# Reshaping a minibinder against a response regulator

The target was a response regulator receiver domain protein from Lactobacillales, and the starting design was a 70-residue minibinder.

Target sequence: MNSLLLVEDNSMIGQEIKAFLTKHGFQVDLAKNFAEGRAGSDRDYDLAILDLNLPDGNGFDLLELFLQNNIKVIITTVVNDVDFIAKALDAGASDYLTKPFNLNILRARIAACLRDFGPMEMDSDLVLKEDQGIICYQGQVVSLTALEYRLLAHFIRHRGQLLTRDQLLARFWDARQAYVNDNTLTATIKRIRDKTSKDLIETVRGIGYRLKL

Starting binder: SDAERMERYKRELRPLMAELRRRPEVYRALEERGVYTYEDDAFKVELRREGDRVILYVEWDGDTYIQKLR

Predicted structure:
Amino acid sequence: MNSLLLVEDNSMIGQEIKAFLTKHGFQVDLAKNFAEGRAGSDRDYDLAILDLNLPDGNGFDLLELFLQNNIKVIITTVVNDVDFIAKALDAGASDYLTKPFNLNILRARIAACLRDFGPMEMDSDLVLKEDQGIICYQGQVVSLTALEYRLLAHFIRHRGQLLTRDQLLARFWDARQAYVNDNTLTATIKRIRDKTSKDLIETVRGIGYRLKL
Amino acid sequence: SDAERMERYKRELRPLMAELRRRPEVYRALEERGVYTYEDDAFKVELRREGDRVILYVEWDGDTYIQKLR
């Protein structure tokens, strides 16, 4: 269960948000001002919902404090000034919402932040370059045989899909070649793993294989 | 060059990913179906929940790029 700190000086709005998020499985503590928010920053929260307009302190100071303590922050504000919002995001806020906002949107934004697809790291783990007939793994071209390339490219094209042994044998080994040793598929998968990582292709025991990063 | 192509990919993808991260429907799709897809003239993007991570799949300019997100 994720623990949230809500920094909101309007008690009616704060209690409404807390009740809604609690109903949806979060534990929520309410801080009614800057001082209470600062006191909460030493607690073990996963995310703070922060109104930058606080009567007793600079909300940006609190934002920085939360980030230093590894607390993710969603900003709420009545200000729809692009420069203000950009400043908060540049300082490290994960997201923002302008008031008034839909509580389901707030919940979705919180869940997105907690499910951890933050700012994209721009390096790719795996690249299929079809025109060149090559695959790169962690920035390096992998030395693959034609069969290994075709098999791995097939997994890449069917990412997330469980591919059964029968499907793979039928596609990559002719039906007459099905009497060729059954371990050819297993050996080919092993060679791909040896050239990439043992975890790149998941074995689903008794069924088949799946691309897993 | 491969380096120039990679930099163009990153430069063009970055604003799209920033926009997708702001859309509630992206999160809803990942929670409910485990996958979100987006397509325009330049990009085919798939975000897929795999355990506690999201995997990004991008088709761009004939190549496929895959990475783990945090």

The binder's fourth strand lay along a target strand, with Thr64, Ile66 and Lys68 making backbone hydrogen bonds to target Asp125, Leu126 and Leu128. Its helices and strands gathered around a target loop bearing Phe117 and Met120, while its Glu46 and Glu59 formed salt bridges with target Arg159.

All structures and binding effects here were computed, not measured. Each candidate was made from the best design so far, called the parent sequence, and replacements always refer to the binder.

## 1. Glu46Val and Arg48Lys

With Glu46Val and Arg48Lys in strand 2, predicted binding suffered. Glu46 had paired with target Arg159, which Arg48 only grazed. Valine cannot form that salt bridge, a plausible cost, but the candidate could not be placed reliably.

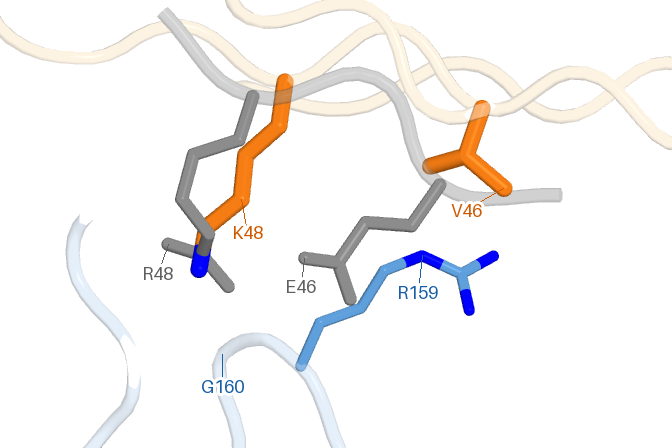
Glu46Val and Arg48Lys near target Arg159 and Gly160, with old side chains gray, new ones orange and target residues blue. The close-ups each come from a single predicted structure, whose polar contacts are dashed; the description keeps to bonds found in a majority of the models.

## 2. Arg48Glu and Asp63His

The binder with Arg48Glu and Asp63His was a weaker predicted hit than the parent sequence. Asp63, in strand 4, had rested against target Lys129, so losing its negative charge may have mattered. No dependable pose emerged to test that idea.

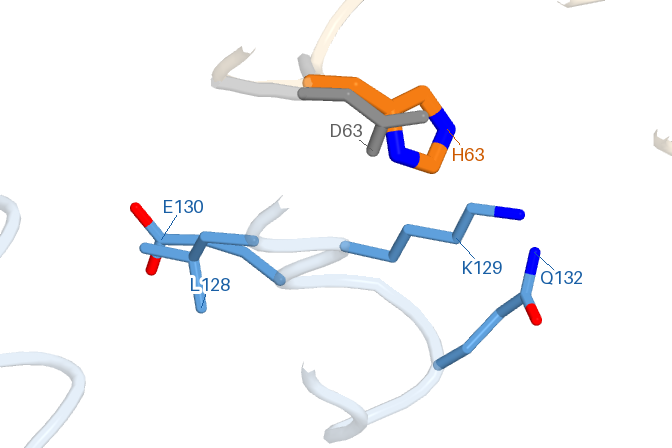
Asp63His, overlaid on the earlier pose, near target Lys129 and Glu130.

## 3. Thr64Tyr and Tyr65Gly

Here Thr64Tyr and Tyr65Gly were examined, and modelled binding was diminished. Thr64 had touched target Ile156, and Tyr65 had covered target Ser124 and Val127. The new pose was uncertain, but glycine removes side-chain packing and may have loosened the pairing strand.

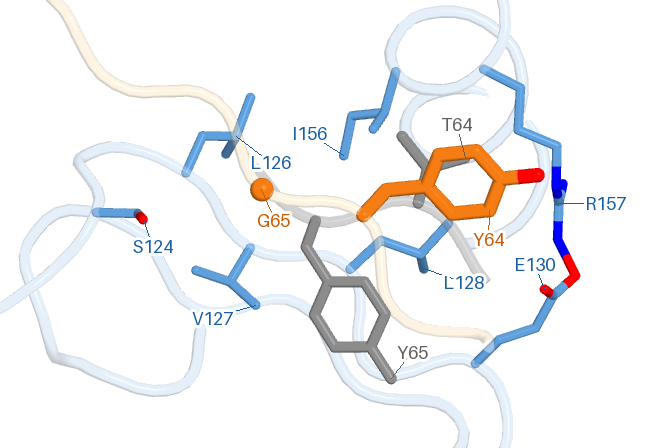
Thr64Tyr and Tyr65Gly near target Ser124, Val127 and Ile156.

## 4. Tyr9Asn and Ile66Phe

When Tyr9Asn and Ile66Phe were introduced, predicted binding was weakened. Tyr9 in helix 1 had only brushed the target, whereas Ile66 had nestled among target Leu126, Ile156 and Leu213. Phenylalanine may be too bulky there, though no trustworthy pose was obtained.

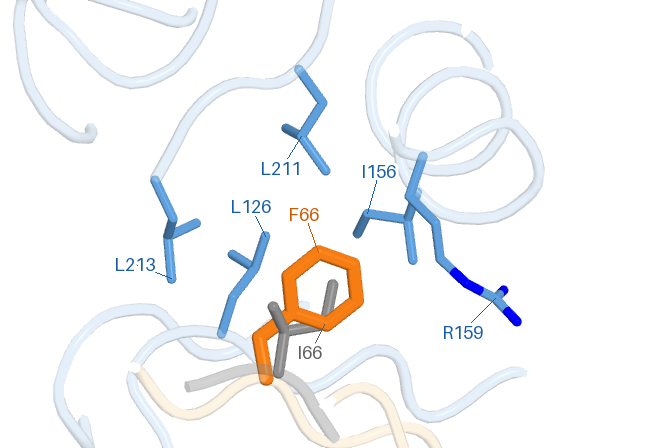
Ile66Phe, overlaid on the earlier pose, among target Leu126, Ile156 and Leu213.

## 5. Thr64Ile and Gln67Lys

The computed effect of Thr64Ile and Gln67Lys was an improvement in binding. Ile64 kept the backbone hydrogen bond to target Leu128 and extended its packing from target Ile156 to Leu128 and Arg157, suggesting that a greasier side chain suited this spot. Position 67 moved its hydrogen bond from the backbone of target Glu121 to that of Asp123 as the pose shifted. Either replacement could have helped, and both were carried forward.

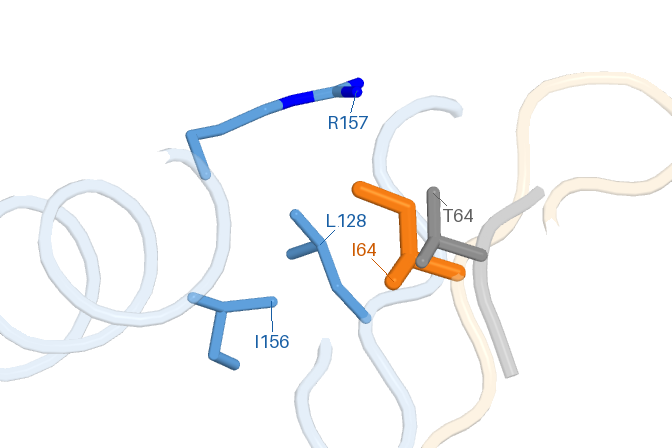
Thr64Ile beside target Leu128, Ile156 and Arg157.

## 6. Lys67His and Lys68His

With Lys67His and Lys68His, expected binding suffered. The binder shifted, and His67 lay against target Ser124, giving up the hydrogen bond to target Asp123. His68 still reached target Asp125 and Leu213. Shorter, largely neutral histidines may suit this acidic stretch less than lysines do.

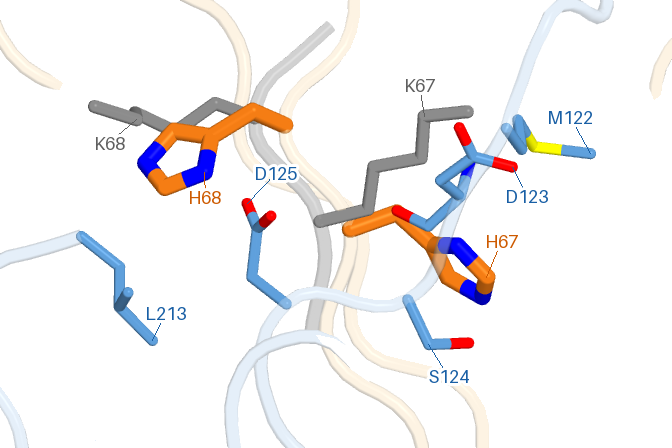
Lys67His and Lys68His along target Asp123, Ser124 and Asp125.

## 7. Tyr9Phe and Tyr57Gln

The binder with Tyr9Phe and Tyr57Gln was predicted to be a comparable hit, so the parent sequence stayed. In a shifted pose, Phe9 kept target Met120 but lost Pro119. In strand 3, Gln57 hydrogen-bonded to target Arg159 where tyrosine had leaned on it, perhaps an even trade.

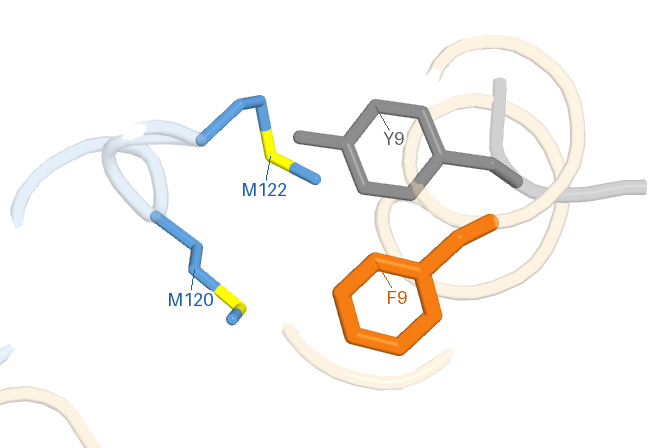
Tyr9Phe near target Met120 and Met122.

## 8. Val58Phe and Tyr65Arg

This candidate combined Val58Phe and Tyr65Arg, which diminished modelled binding. Position 58 in strand 3 still touched target Met120. Arg65 formed a salt bridge with target Glu121, but it lost tyrosine's contact with Met120, and binder Leu13 left that methionine too as the pose moved. The charge pair may not have repaid the lost hydrophobic packing.

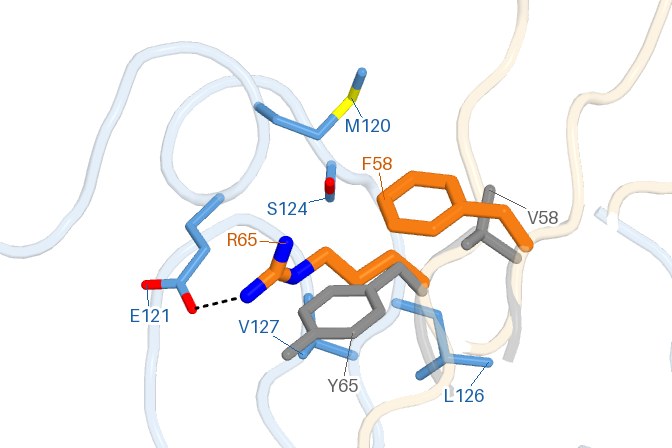
Val58Phe and Tyr65Arg near target Met120, Glu121 and Val127.

## 9. Tyr9Phe and Lys68Arg

When Tyr9Phe and Lys68Arg were introduced, predicted binding was left essentially unchanged, and neither was kept. The pose shifted, and position 9 let go of target Pro119 and Met120. Arg68 preserved lysine's contacts and hydrogen-bonded to the backbone of target Leu213, suggesting that either long, positive side chain fits.

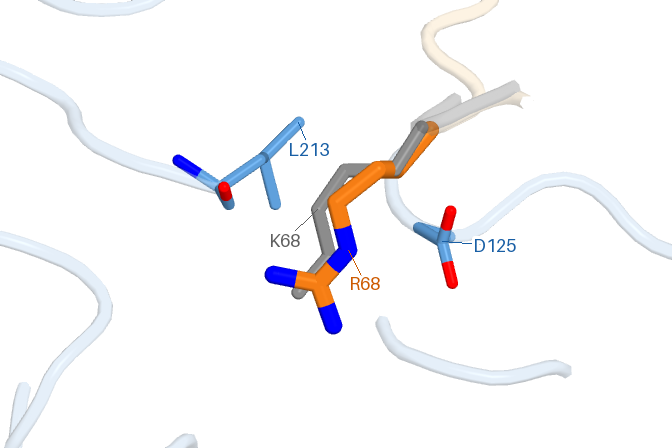
Lys68Arg beside target Asp125 and Leu213.

## 10. Tyr9Leu and Lys68Trp

The effect of Tyr9Leu and Lys68Trp was a reduction in computed binding, with the pose left unresolved. Position 9 had lost its contacts in the previous candidate without a net penalty. Suspicion therefore fell on the bulky, uncharged tryptophan beside target Asp125, though it was not tested alone.

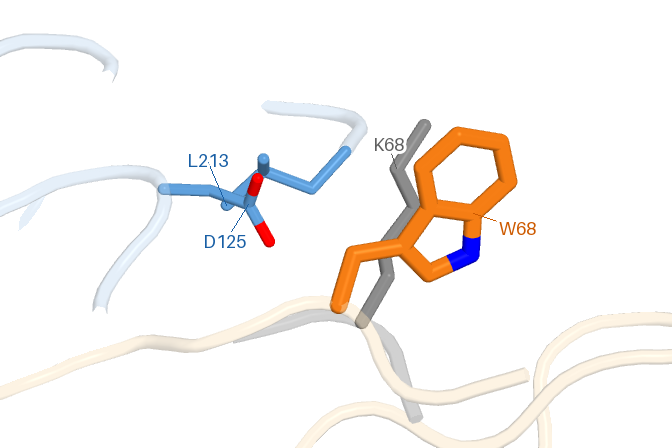
Lys68Trp, overlaid on the earlier pose, beside target Asp125 and Leu213.

## 11. Met6Arg and Glu50Lys

In the prediction, Met6Arg and Glu50Lys rendered the binder no more or less sticky. Arg6 in helix 1 stayed against target Pro119 and hydrogen-bonded to the backbone of target Phe117. Lys50 in strand 2 newly reached the target backbone at Lys212 and Leu213. The added contacts did not explain the flat result, and neither replacement was kept.

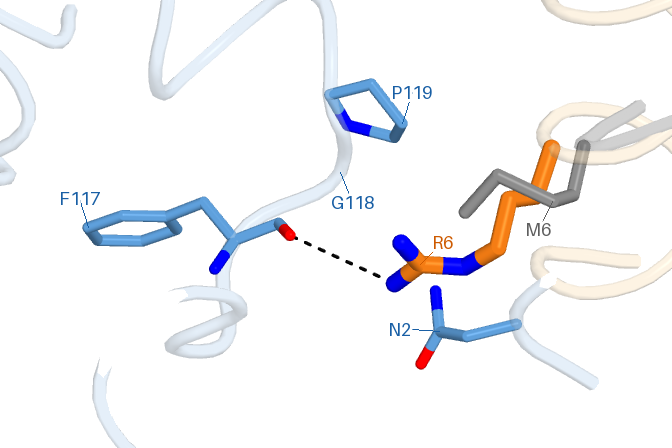
Met6Arg near target Phe117, Gly118 and Pro119.

## 12. Met6Glu and Ala18Glu

With Met6Glu and Ala18Glu in helix 1, predicted binding improved. Glu6 gave up methionine's contact with target Pro119, which Glu18 merely skimmed, so the benefit was probably indirect. The binder resettled, with its Lys10 against target Met122 and its Arg21 pairing with target Asp116 and touching Phe117. Both replacements joined the parent sequence.

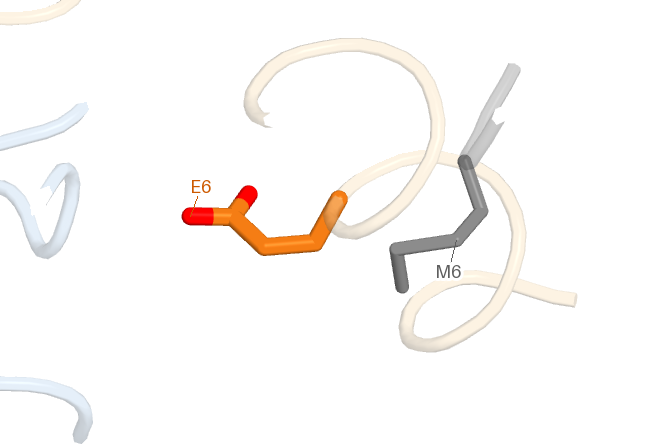
Met6Glu, with no target residue close enough to draw.

## 13. Glu46Asp and Ile66Leu

The binder with Glu46Asp and Ile66Leu was a weaker modelled hit. Asp46 retained the salt bridge to target Arg159. Leu66 held the strand pairing but exchanged target Ile156 for Arg159, and the shifted pose lost the new contacts of binder Lys10 and Arg21. As with phenylalanine, leucine may have matched this hydrophobic patch less well than isoleucine.

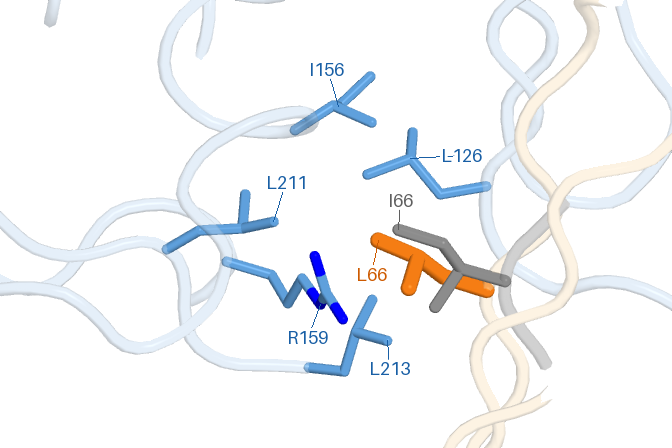
Ile66Leu among target Leu126, Ile156, Arg159 and Leu213.

## 14. Arg28Gln and Leu47Tyr

Here Arg28Gln and Leu47Tyr were examined, and expected binding was diminished. In helix 2, Gln28 lost a salt bridge to target Asp95, although it also removed a like charge near target Arg109. In strand 2, Tyr47 lost leucine's contact with target Phe117, and the binder moved. Either loss could have been responsible.

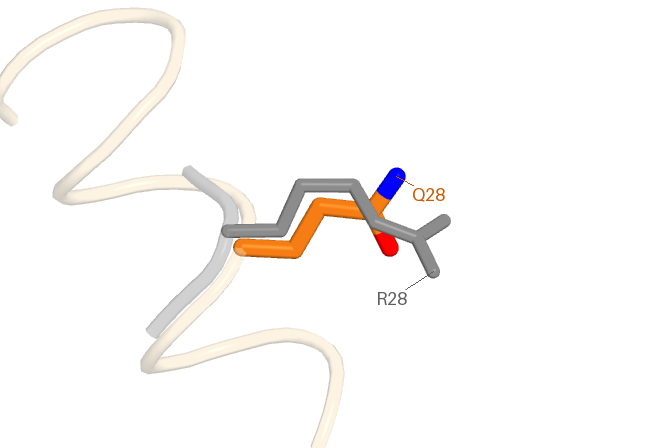
Arg28Gln, with no target residue near enough to show.

## 15. Arg33Glu and Asp63Ala

When Arg33Glu and Asp63Ala were introduced, predicted binding was improved, and both were kept. Position 33 in helix 2 had no lasting target contact before or after. Ala63 stayed against target Lys129 but lost a hydrogen bond to the backbone of target Glu130. These local changes did not explain the gain, though a new salt bridge between binder Arg5 and target Asp131 may have contributed.

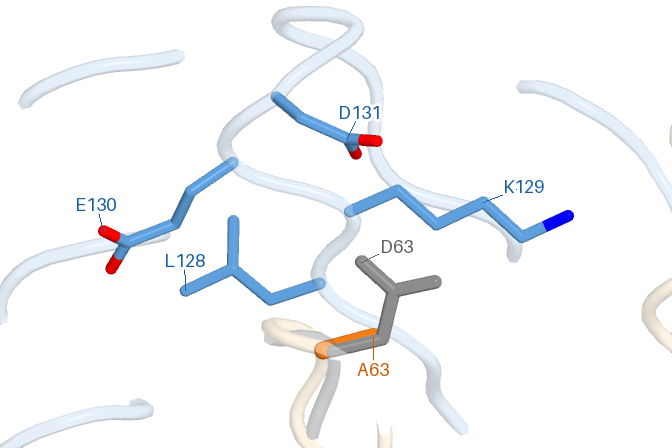
Asp63Ala near target Lys129, Glu130 and Asp131.

## What this target wants from a binder

Candidate 15 was the best overall, carrying Met6Glu, Ala18Glu, Arg33Glu, Asp63Ala, Thr64Ile and Gln67Lys. Its predicted binding was far better than the starting design's, with moderate confidence in the interface.

Final binder: SDAEREERYKRELRPLMEELRRRPEVYRALEEEGVYTYEDDAFKVELRREGDRVILYVEWDGAIYIKKLR

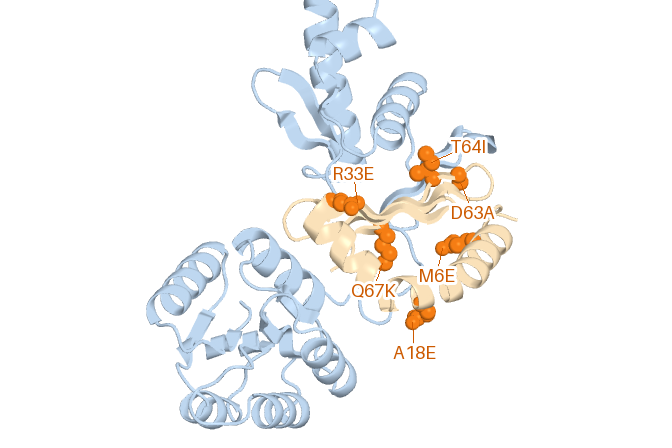
The final complex, with the target pale blue, the binder pale orange and side chains that differ from the start as orange spheres.

The predictions favored a binder strand paired with target Asp125 to Leu128, with branched hydrophobic side chains at binder positions 64 and 66 facing target Ile156 and its neighbors. Along that strand they favored tyrosine at 65 and long, positive side chains at 67 and 68, near target Asp123 and Asp125.

Elsewhere, the best model surrounded target Phe117 with binder Tyr27, Leu30, Leu47, Val54 and Leu69, and laid helix 1 against target Met120 and Met122. Acidic side chains met target arginines, with binder Glu46 and Glu59 at Arg159 and binder Glu31 at Arg107 and Arg115. Glutamates at the peripheral binder positions 6, 18 and 33 also accompanied gains.

The predictions discouraged removing the acid at binder position 46, or placing tyrosine at 47, glycine or arginine at 65, phenylalanine or leucine at 66, histidine at 67 or 68, or tryptophan at 68. Because replacements always came in pairs, each single-position preference remains an inference.